Interviewer: The target is a DUF2470 domain-containing protein from an unclassified Salinibacterium, with this sequence: MTSTPTTAPRATPTMRPMSSARGSMKKVCQGPPTLLGRTARSRATIVVMSIFSDDVVQAITSYMNSSQPDTTLLIAQVHGNSPTAESAIMATFDEHRAVFTVTTPDGVDDVEVPWSRPLKFRDEVRAELFRLFETAVTGE

The starting design is a 65-residue minibinder: MKKIKLSRRERRLIEIFRAGMEAGFDAILDVVDGGLPELIEEVIRELNAEMKEMREEFKKEEEQQ

A model of the two together, with the target as the first chain:
Amino acid sequence: MTSTPTTAPRATPTMRPMSSARGSMKKVCQGPPTLLGRTARSRATIVVMSIFSDDVVQAITSYMNSSQPDTTLLIAQVHGNSPTAESAIMATFDEHRAVFTVTTPDGVDDVEVPWSRPLKFRDEVRAELFRLFETAVTGE
Amino acid sequence: MKKIKLSRRERRLIEIFRAGMEAGFDAILDVVDGGLPELIEEVIRELNAEMKEMREEFKKEEEQQ
């Protein structure tokens, strides 16, 4: 009854290597260059999801990136499962996780590291960063 | 990759970094609470200088051996 199957579609999904996100990811391809302070906030979404003000987030991430870059890298390597990372920055955080942007020999990527519990106070961010650092150093 | 335990020297350096992080968070957040976030970079520069001095003093202490 069925005589011949239709010629199989041999179109491999054509994926643009880098800009495939353009059509569907108006949001963020890689993040860093575009996010860098011009379009930093999709305020409607970010504000709803975070209890920390933008000023607090920027102050803490700036401190970690400028004064504690080795600690930041180690946390991202161990807890972000990026052992080949050569550098990292703490890109942002909210009450559930921190986001690090790592640079590896293969390129730049974002990794998330959850806190041990949802946070309520900014002092807990400091405590969680200490916990992550200590466990990364000791292997515990 | 299991790492062996840290030496006593490494643990002391970590304690120095920990103290700097605690002071650094307080100093940075005081700037935000004071409504002067443009001063954060200056405060960070001062904290970095203090951290560098502490590390150098620790190294000198070890060498007086």
């Amino acid at each position: 009854m069925t005589s011949t199957p239709t010629t199989a579609p041999r179109a491999t999904p054509t994926m643009r290597p880098m800009s495939s996100a353009r059509g569907s990811m108006k949001k963020v391809c890689q993040g860093p260059p575009t996010l860098l302070g011009r379009t930093a906030r999709s305020r409607a979404t970010i504000v709803v999801m975070s209890i920390f003000s933008d000023d607090v987030v920027q102050a803490i991430t700036s401190y970690m990136n400028s004064s504690q870059p080795d600690t930041t890298l180690l946390i991202a390597q161990v807890h972000g499962n990026s052992p080949t990372a050569e550098s990292a920055i703490m890109a942002t955080f909210d009450e559930h996780r921190a986001v690090f942007t790592v640079t590896t020999p293969d390129g730049v990527d974002d990794v998330e590291v959850p806190w041990s519990r949802p946070l309520k106070f900014r002092d807990e961010v400091r405590a969680e960063l200490f916990r992550l650092f200590e466990t990364a150093v000791t292997g515990e | 990759m299991k790492k062996i335990k840290l030496s006593r020297r490494e643990r002391r350096l970590i304690e120095i970094f920990r103290a700097g992080m605690e002071a650094g968070f307080d100093a940075i957040l005081d700037v935000v609470d004071g409504g002067l976030p443009e001063l954060i970079e200056e405060v960070i520069r001062e904290l970095n200088a203090e951290m560098k001095e502490m590390r150098e003093e620790f190294k000198k202490e070890e060498e007086q051996q």

What is the site like?

Designer: It is mostly helical, with a hydrophobic patch around the target's Ile60, Tyr63, Met64, Leu129 and Phe130. The binder's first helix covers that patch and forms salt bridges to target Arg122 and Arg126, while its second runs along target Ala59 to Ser67. Every structure and every shift in binding here comes from computation, with no measurement to confirm it.

Interviewer: Each step is compared with the baseline, the best design so far. What about Leu6 to Arg in the binder?

Designer: Leu6 lies in a loop, with no steady target contact. Predicted binding is essentially unchanged, so leucine stays. The arginine meets target Thr138 and forms a salt bridge with Glu140 as the pose shifts. Competition from water may limit what that pairing is worth.

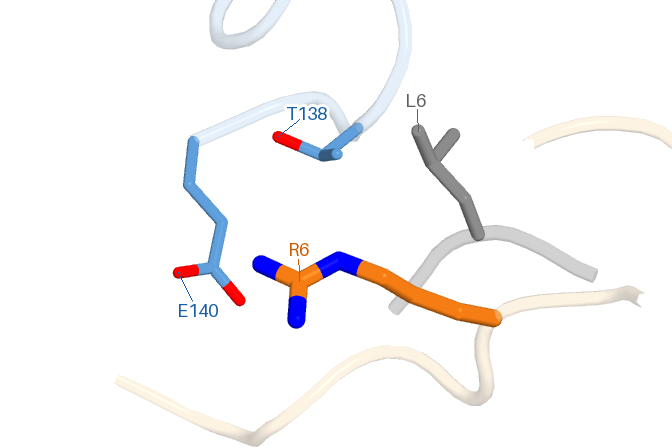
Leu6 to Arg near target Thr138 and Glu140, with the old side chain gray, the new one orange and target residues blue. Dashes in these pictures mark polar contacts in a single prediction; some don't hold up in repeat predictions, and the text doesn't count them.

Interviewer: And Ile28 to Val?

Designer: Ile28, in the first helix, rests against target Ala59 and Tyr63. The modelled interaction holds about level, and the baseline stands. The variant's placement is uncertain, so I can only suggest that valine's similar branched shape makes it an adequate substitute.

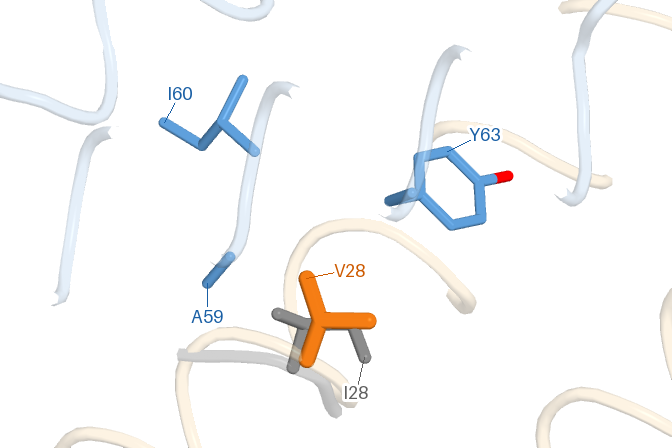
Ile28 to Val, with target Ala59, Ile60 and Tyr63.

Interviewer: What does Val32 to Lys do?

Designer: Val32 touches target Asp55 from the first helix. The mutation is expected to hurt and is dropped. Lysine might seem a natural partner for aspartate, but no reliable pose emerges to explain the result.

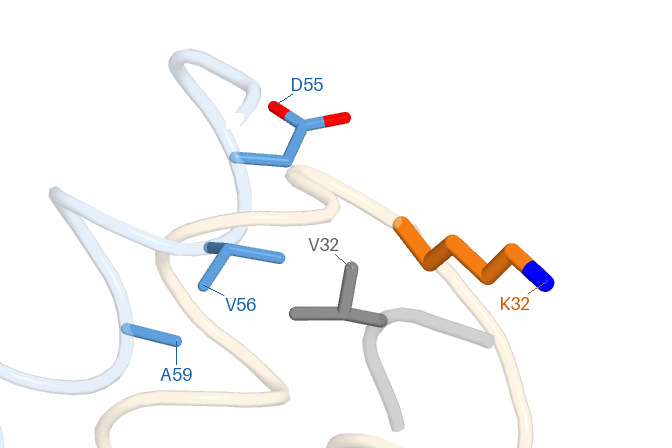
Val32 to Lys, overlaid on the earlier pose beside target Asp55, Val56 and Ala59.

Interviewer: Suppose Ile28 to Pro comes with Ile44 to Gln.

Designer: Ile28 touches target Ala59 and Tyr63, and Ile44, in the second helix, touches Ser62, Tyr63 and Ser66. The pair is predicted to impair binding, so neither is kept. The new contacts are uncertain. Proline could disrupt the helix and glutamine could reduce hydrophobic cover, but their effects can't be separated.

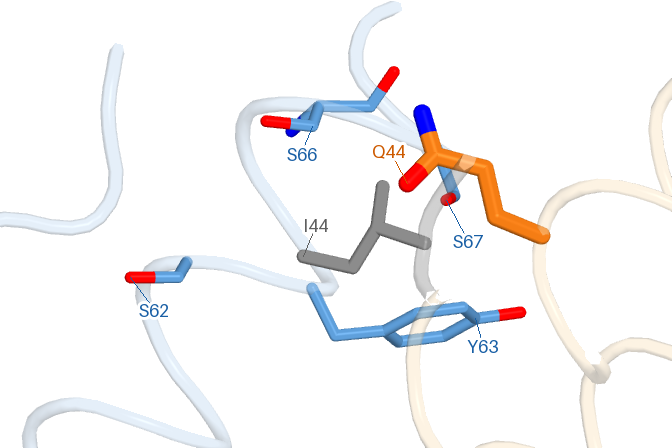
Ile44 to Gln, overlaid on the earlier pose beside target Ser62, Tyr63, Ser66 and Ser67.

Interviewer: How about Pro37 to Met?

Designer: Pro37, in the second helix, has no consistent contact with the target. The modelled interaction gets much stronger, making this the new baseline. Methionine reaches target Asp55 and Gln58. Elsewhere, hydrogen bonds appear from binder Glu22's backbone to target Arg126 and from binder Asn48 to target Ser66, though some packing is lost. The longer side chain probably extends the interface, and removing proline may also steady the helix.

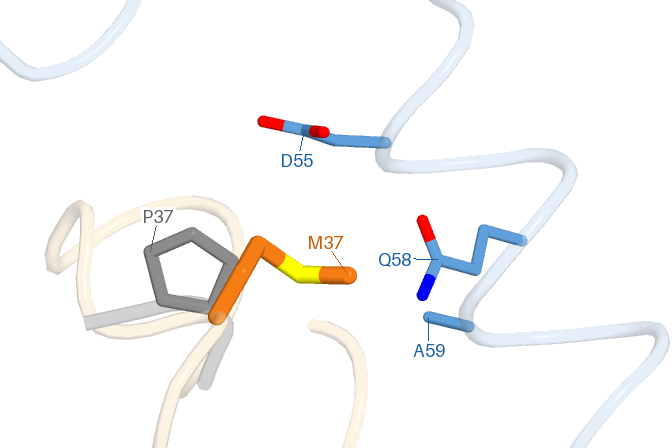
Pro37 to Met, with target Asp55, Gln58 and Ala59.

Interviewer: What happens with Leu29 to Phe?

Designer: Leu29, in the first helix, leans on target Arg122. This is expected neither to help nor to hurt, and leucine remains. Phenylalanine keeps that contact and adds target Ile60, suggesting there is room for a ring but little need for one.

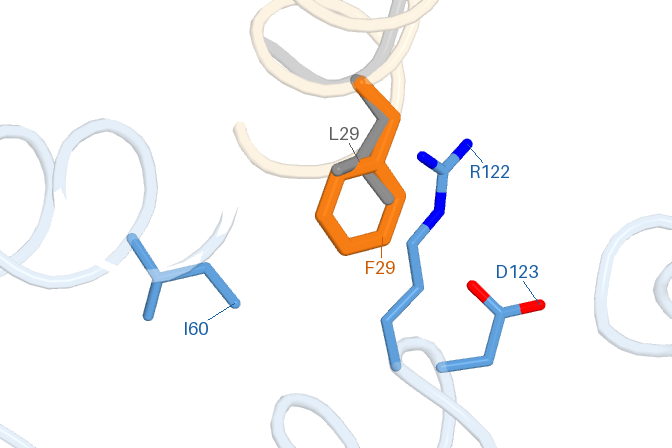
Leu29 to Phe, with target Ile60, Arg122 and Asp123.

Interviewer: And Ile40 to Val?

Designer: Ile40 meets target Ala59 from the second helix. The modelled interaction weakens, so isoleucine stays. Valine still touches Ala59, but may cover that small side chain less snugly. Binder Asp26 also ends up near target Asp123, where like charges could repel.

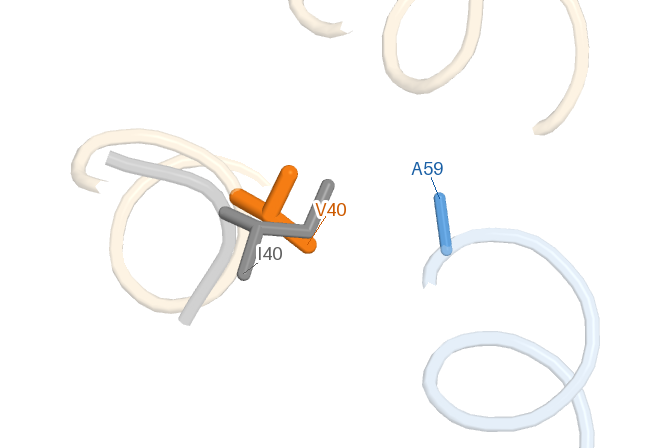
Ile40 to Val, with target Ala59.

Interviewer: What about Lys2 to Leu?

Designer: Lys2 is a loop residue without a stable partner on the target. Predicted binding hardly moves, and the baseline is unchanged. Leucine finds no partner either, which probably explains the indifference.

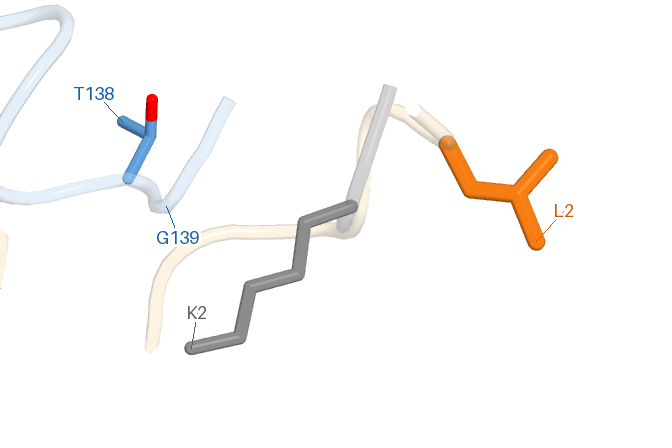
Lys2 to Leu, with target Thr138 and Gly139.

Interviewer: This step combines Phe25 to Leu and Gly34 to Ser. How does it fare?

Designer: Both are in the first helix. Phe25 nestles among target Ile60, Tyr63, Val125 and Arg126, while Gly34 makes no steady contact. Together they are expected to hurt and are discarded. Leu25 no longer reaches Val125, Ser34 engages nothing, and binder Phe17 loses target Gln68 and Thr71. An underfilled hydrophobic patch is plausible, though the serine could contribute.

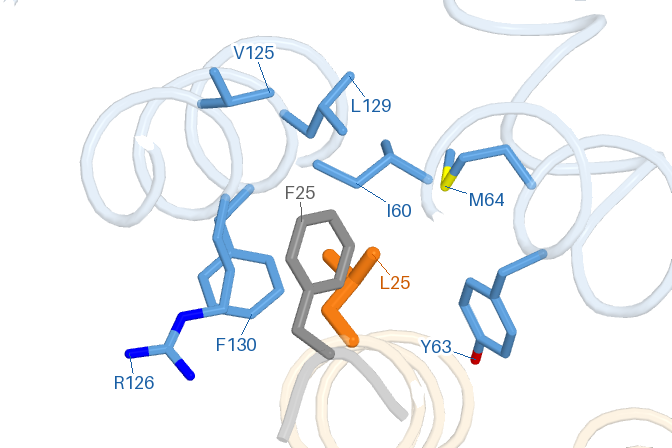
Phe25 to Leu, with target residues including Ile60, Tyr63, Val125 and Arg126.

Interviewer: And Leu29 to Thr?

Designer: Leu29 still lies against target Arg122. Threonine is predicted to impair binding and isn't adopted. It only grazes the arginine, and binder Glu22 loses its hydrogen bond to target Arg126. Since leucine and phenylalanine both serve, this position seems to need enough nonpolar bulk to cover the arginine's stalk.

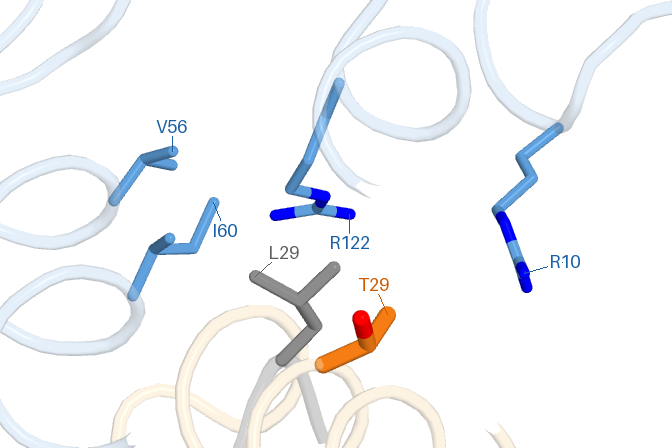
Leu29 to Thr, with target Arg10, Val56, Ile60 and Arg122.

Interviewer: What comes of Phe17 to Leu with Ile44 to Phe?

Designer: Phe17, in the first helix, touches target Gln68, Thr71, Phe130 and Phe133, and Ile44 touches Ser62 and Tyr63. The modelled interaction gets much weaker, so the baseline stands. Leu17 retains only Phe133, Phe44 keeps the same partners, and contacts with target Val56, Val137 and Thr138 disappear. A bulkier residue at 44 might nudge the binder out of place, but neither mutation can be singled out.

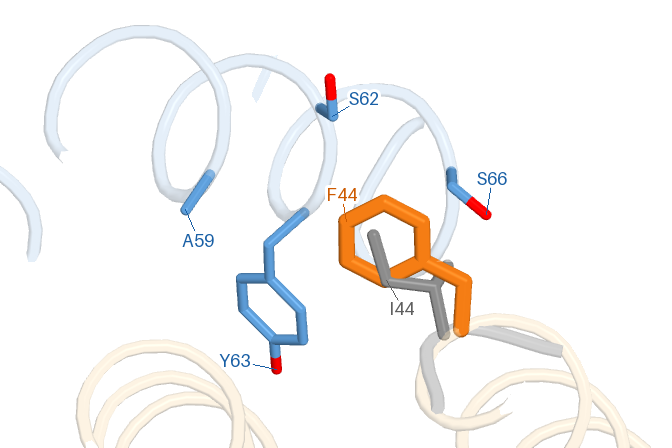
Ile44 to Phe, with target Ala59, Ser62, Tyr63 and Ser66.

Interviewer: How about Ile28 to Leu?

Designer: In this baseline, Ile28 contacts target Ala59, Ile60 and Tyr63. The swap is expected to hurt, and isoleucine stays. Leucine loses Ile60, and neighbouring binder Phe25 loses Tyr63. Given that valine is tolerated in the starting design, branching close to the backbone may matter more than size.

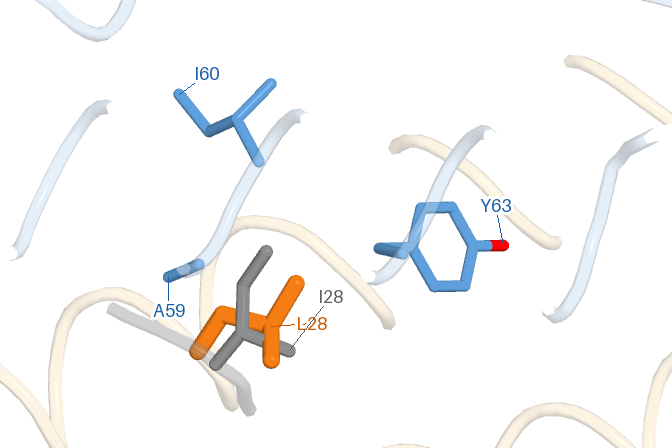
Ile28 to Leu, with target Ala59, Ile60 and Tyr63.

Interviewer: And Phe17 to Ile?

Designer: Phe17 spans target Gln68, Thr71, Phe130 and Phe133. This mutation is predicted to improve binding greatly and joins the baseline. Isoleucine touches only Phe133, while binder Met21 gains target Gln68 and binder Lys2 gains target Glu140. A salt bridge and a hydrogen bond to target Arg126 are lost. Perhaps the neighbours settle better, but the contacts don't explain so large a gain.

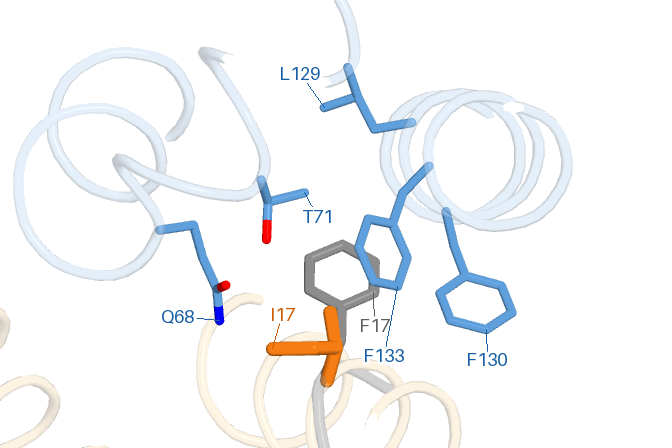
Phe17 to Ile, with target Gln68, Thr71, Leu129, Phe130 and Phe133.

Interviewer: What does Ile17 to Tyr do?

Designer: Ile17 has just target Phe133 as a partner. The modelled interaction is about as strong as before, so isoleucine is retained. Tyrosine also touches only Phe133. A large ring can apparently fit, so smaller size alone is unlikely to explain isoleucine's advantage over phenylalanine.

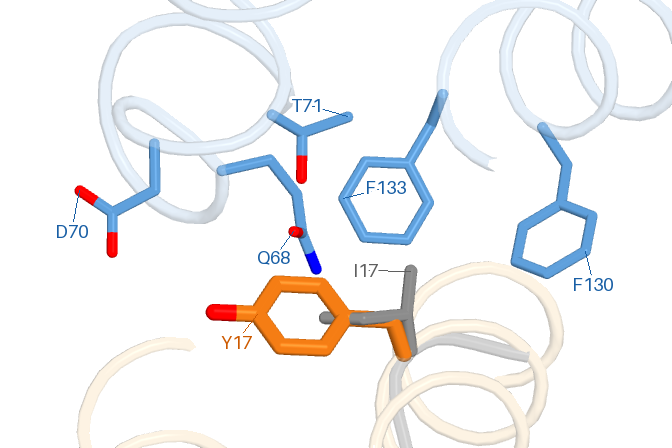
Ile17 to Tyr, with target Gln68, Asp70, Thr71, Phe130 and Phe133.

Interviewer: What about Met21 to Phe?

Designer: Met21 extends from the first helix among target Met64, Gln68, Arg126, Leu129 and Phe130. The change is predicted to impair binding severely and is dropped. The variant can't be placed with confidence, but a rigid ring may not fit where flexible methionine does.

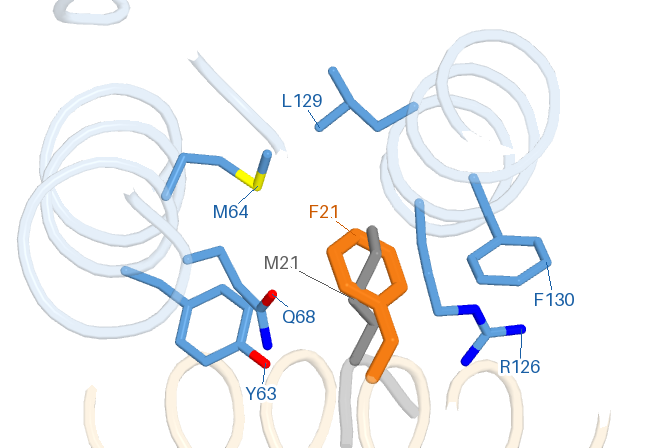
Met21 to Phe, with target Tyr63, Met64, Gln68, Arg126, Leu129 and Phe130.

Interviewer: And Leu47 to Pro?

Designer: Leu47 sits against target Tyr63 from the second helix. Proline is expected to hurt badly, so leucine stays. The Tyr63 contact vanishes, although binder Arg55 gains a hydrogen bond to target Gln68. Proline lacks the backbone hydrogen that a helix relies on, so it probably distorts this stretch too.

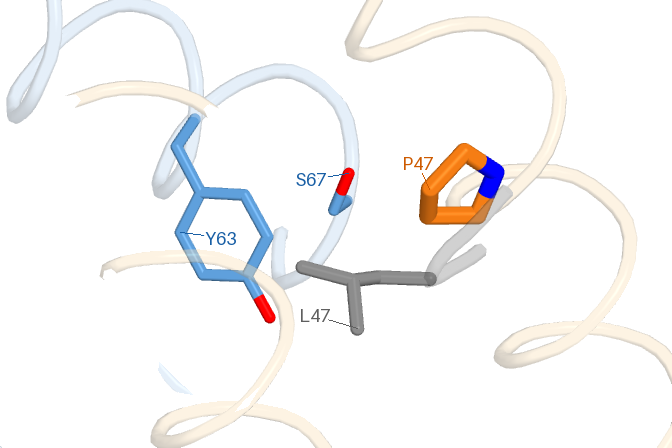
Leu47 to Pro, with target Tyr63 and Ser67.

Interviewer: What happens with Leu13 to Tyr plus Asn48 to Ser?

Designer: Leu13, in the first helix, has no steady contact, while Asn48, in the second, hydrogen-bonds to target Ser66 and Ser67. The modelled interaction gets stronger, and both are carried forward. Tyr13 meets target Phe133, as does binder Ile14. Ser48 bonds to the side chains and backbones of both serines, and binder Ile44 and Arg55 add hydrogen bonds to Ser67, though a few contacts elsewhere go. Aromatic packing, a closer polar fit, or both could be responsible.

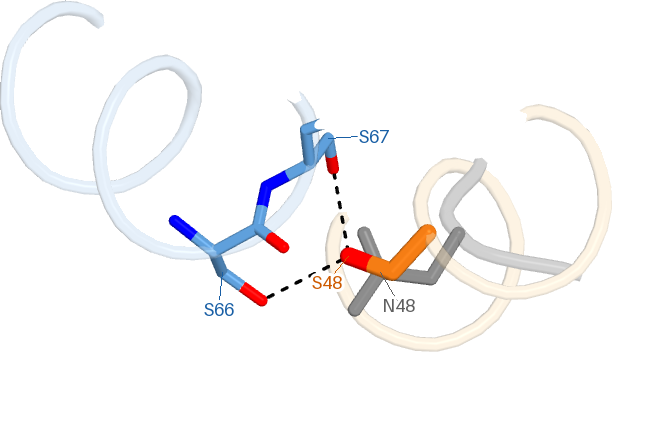
Asn48 to Ser, with target Ser66 and Ser67.

Interviewer: Which design is best overall?

Designer: The one carrying Pro37 to Met, Phe17 to Ile, Leu13 to Tyr and Asn48 to Ser. It is predicted to bind far better than the start, with a confidently modelled interface. Its sequence is: MKKIKLSRRERRYIEIIRAGMEAGFDAILDVVDGGLMELIEEVIRELSAEMKEMREEFKKEEEQQ

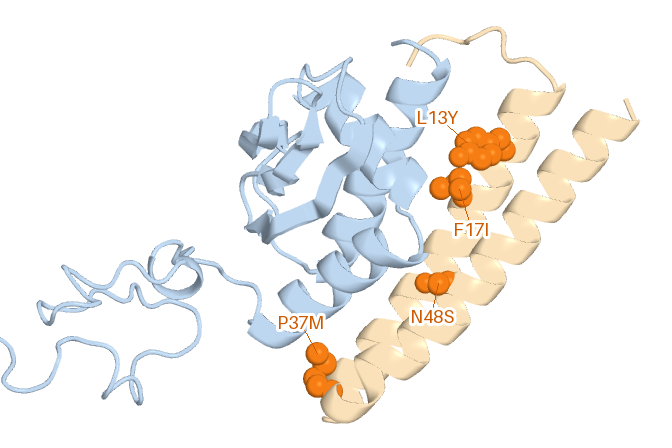
The whole final complex, with the target pale blue, the binder pale orange and side chains that differ from the start as orange spheres.

Interviewer: So what does this target want from a binder?

Designer: The predictions favor a closely fitted hydrophobic core: flexible methionine at binder position 21, an early-branching residue such as isoleucine at 28, and probably phenylalanine at 25, together covering the target around Ile60, Tyr63, Met64 and Phe130. Binder Ile40, Ile44 and Leu47 continue that cover over target Ala59 and Tyr63, and position 29 prefers leucine or phenylalanine against target Arg122.

Around the core, they favor methionine at binder position 37 beside target Asp55 and Gln58, and isoleucine or tyrosine at 17 against target Phe133. Binder Tyr13 and Ser48 are favored as a pair, facing target Phe133 and the two serines respectively.

They argue against proline in the contacting helices, phenylalanine at 17 or 21, leucine at 28, threonine at 29, lysine at 32 and valine at 40. The loop mutations at 2 and 6 offer no predicted gain, so the favored place to work is the fit of the two helices against the target.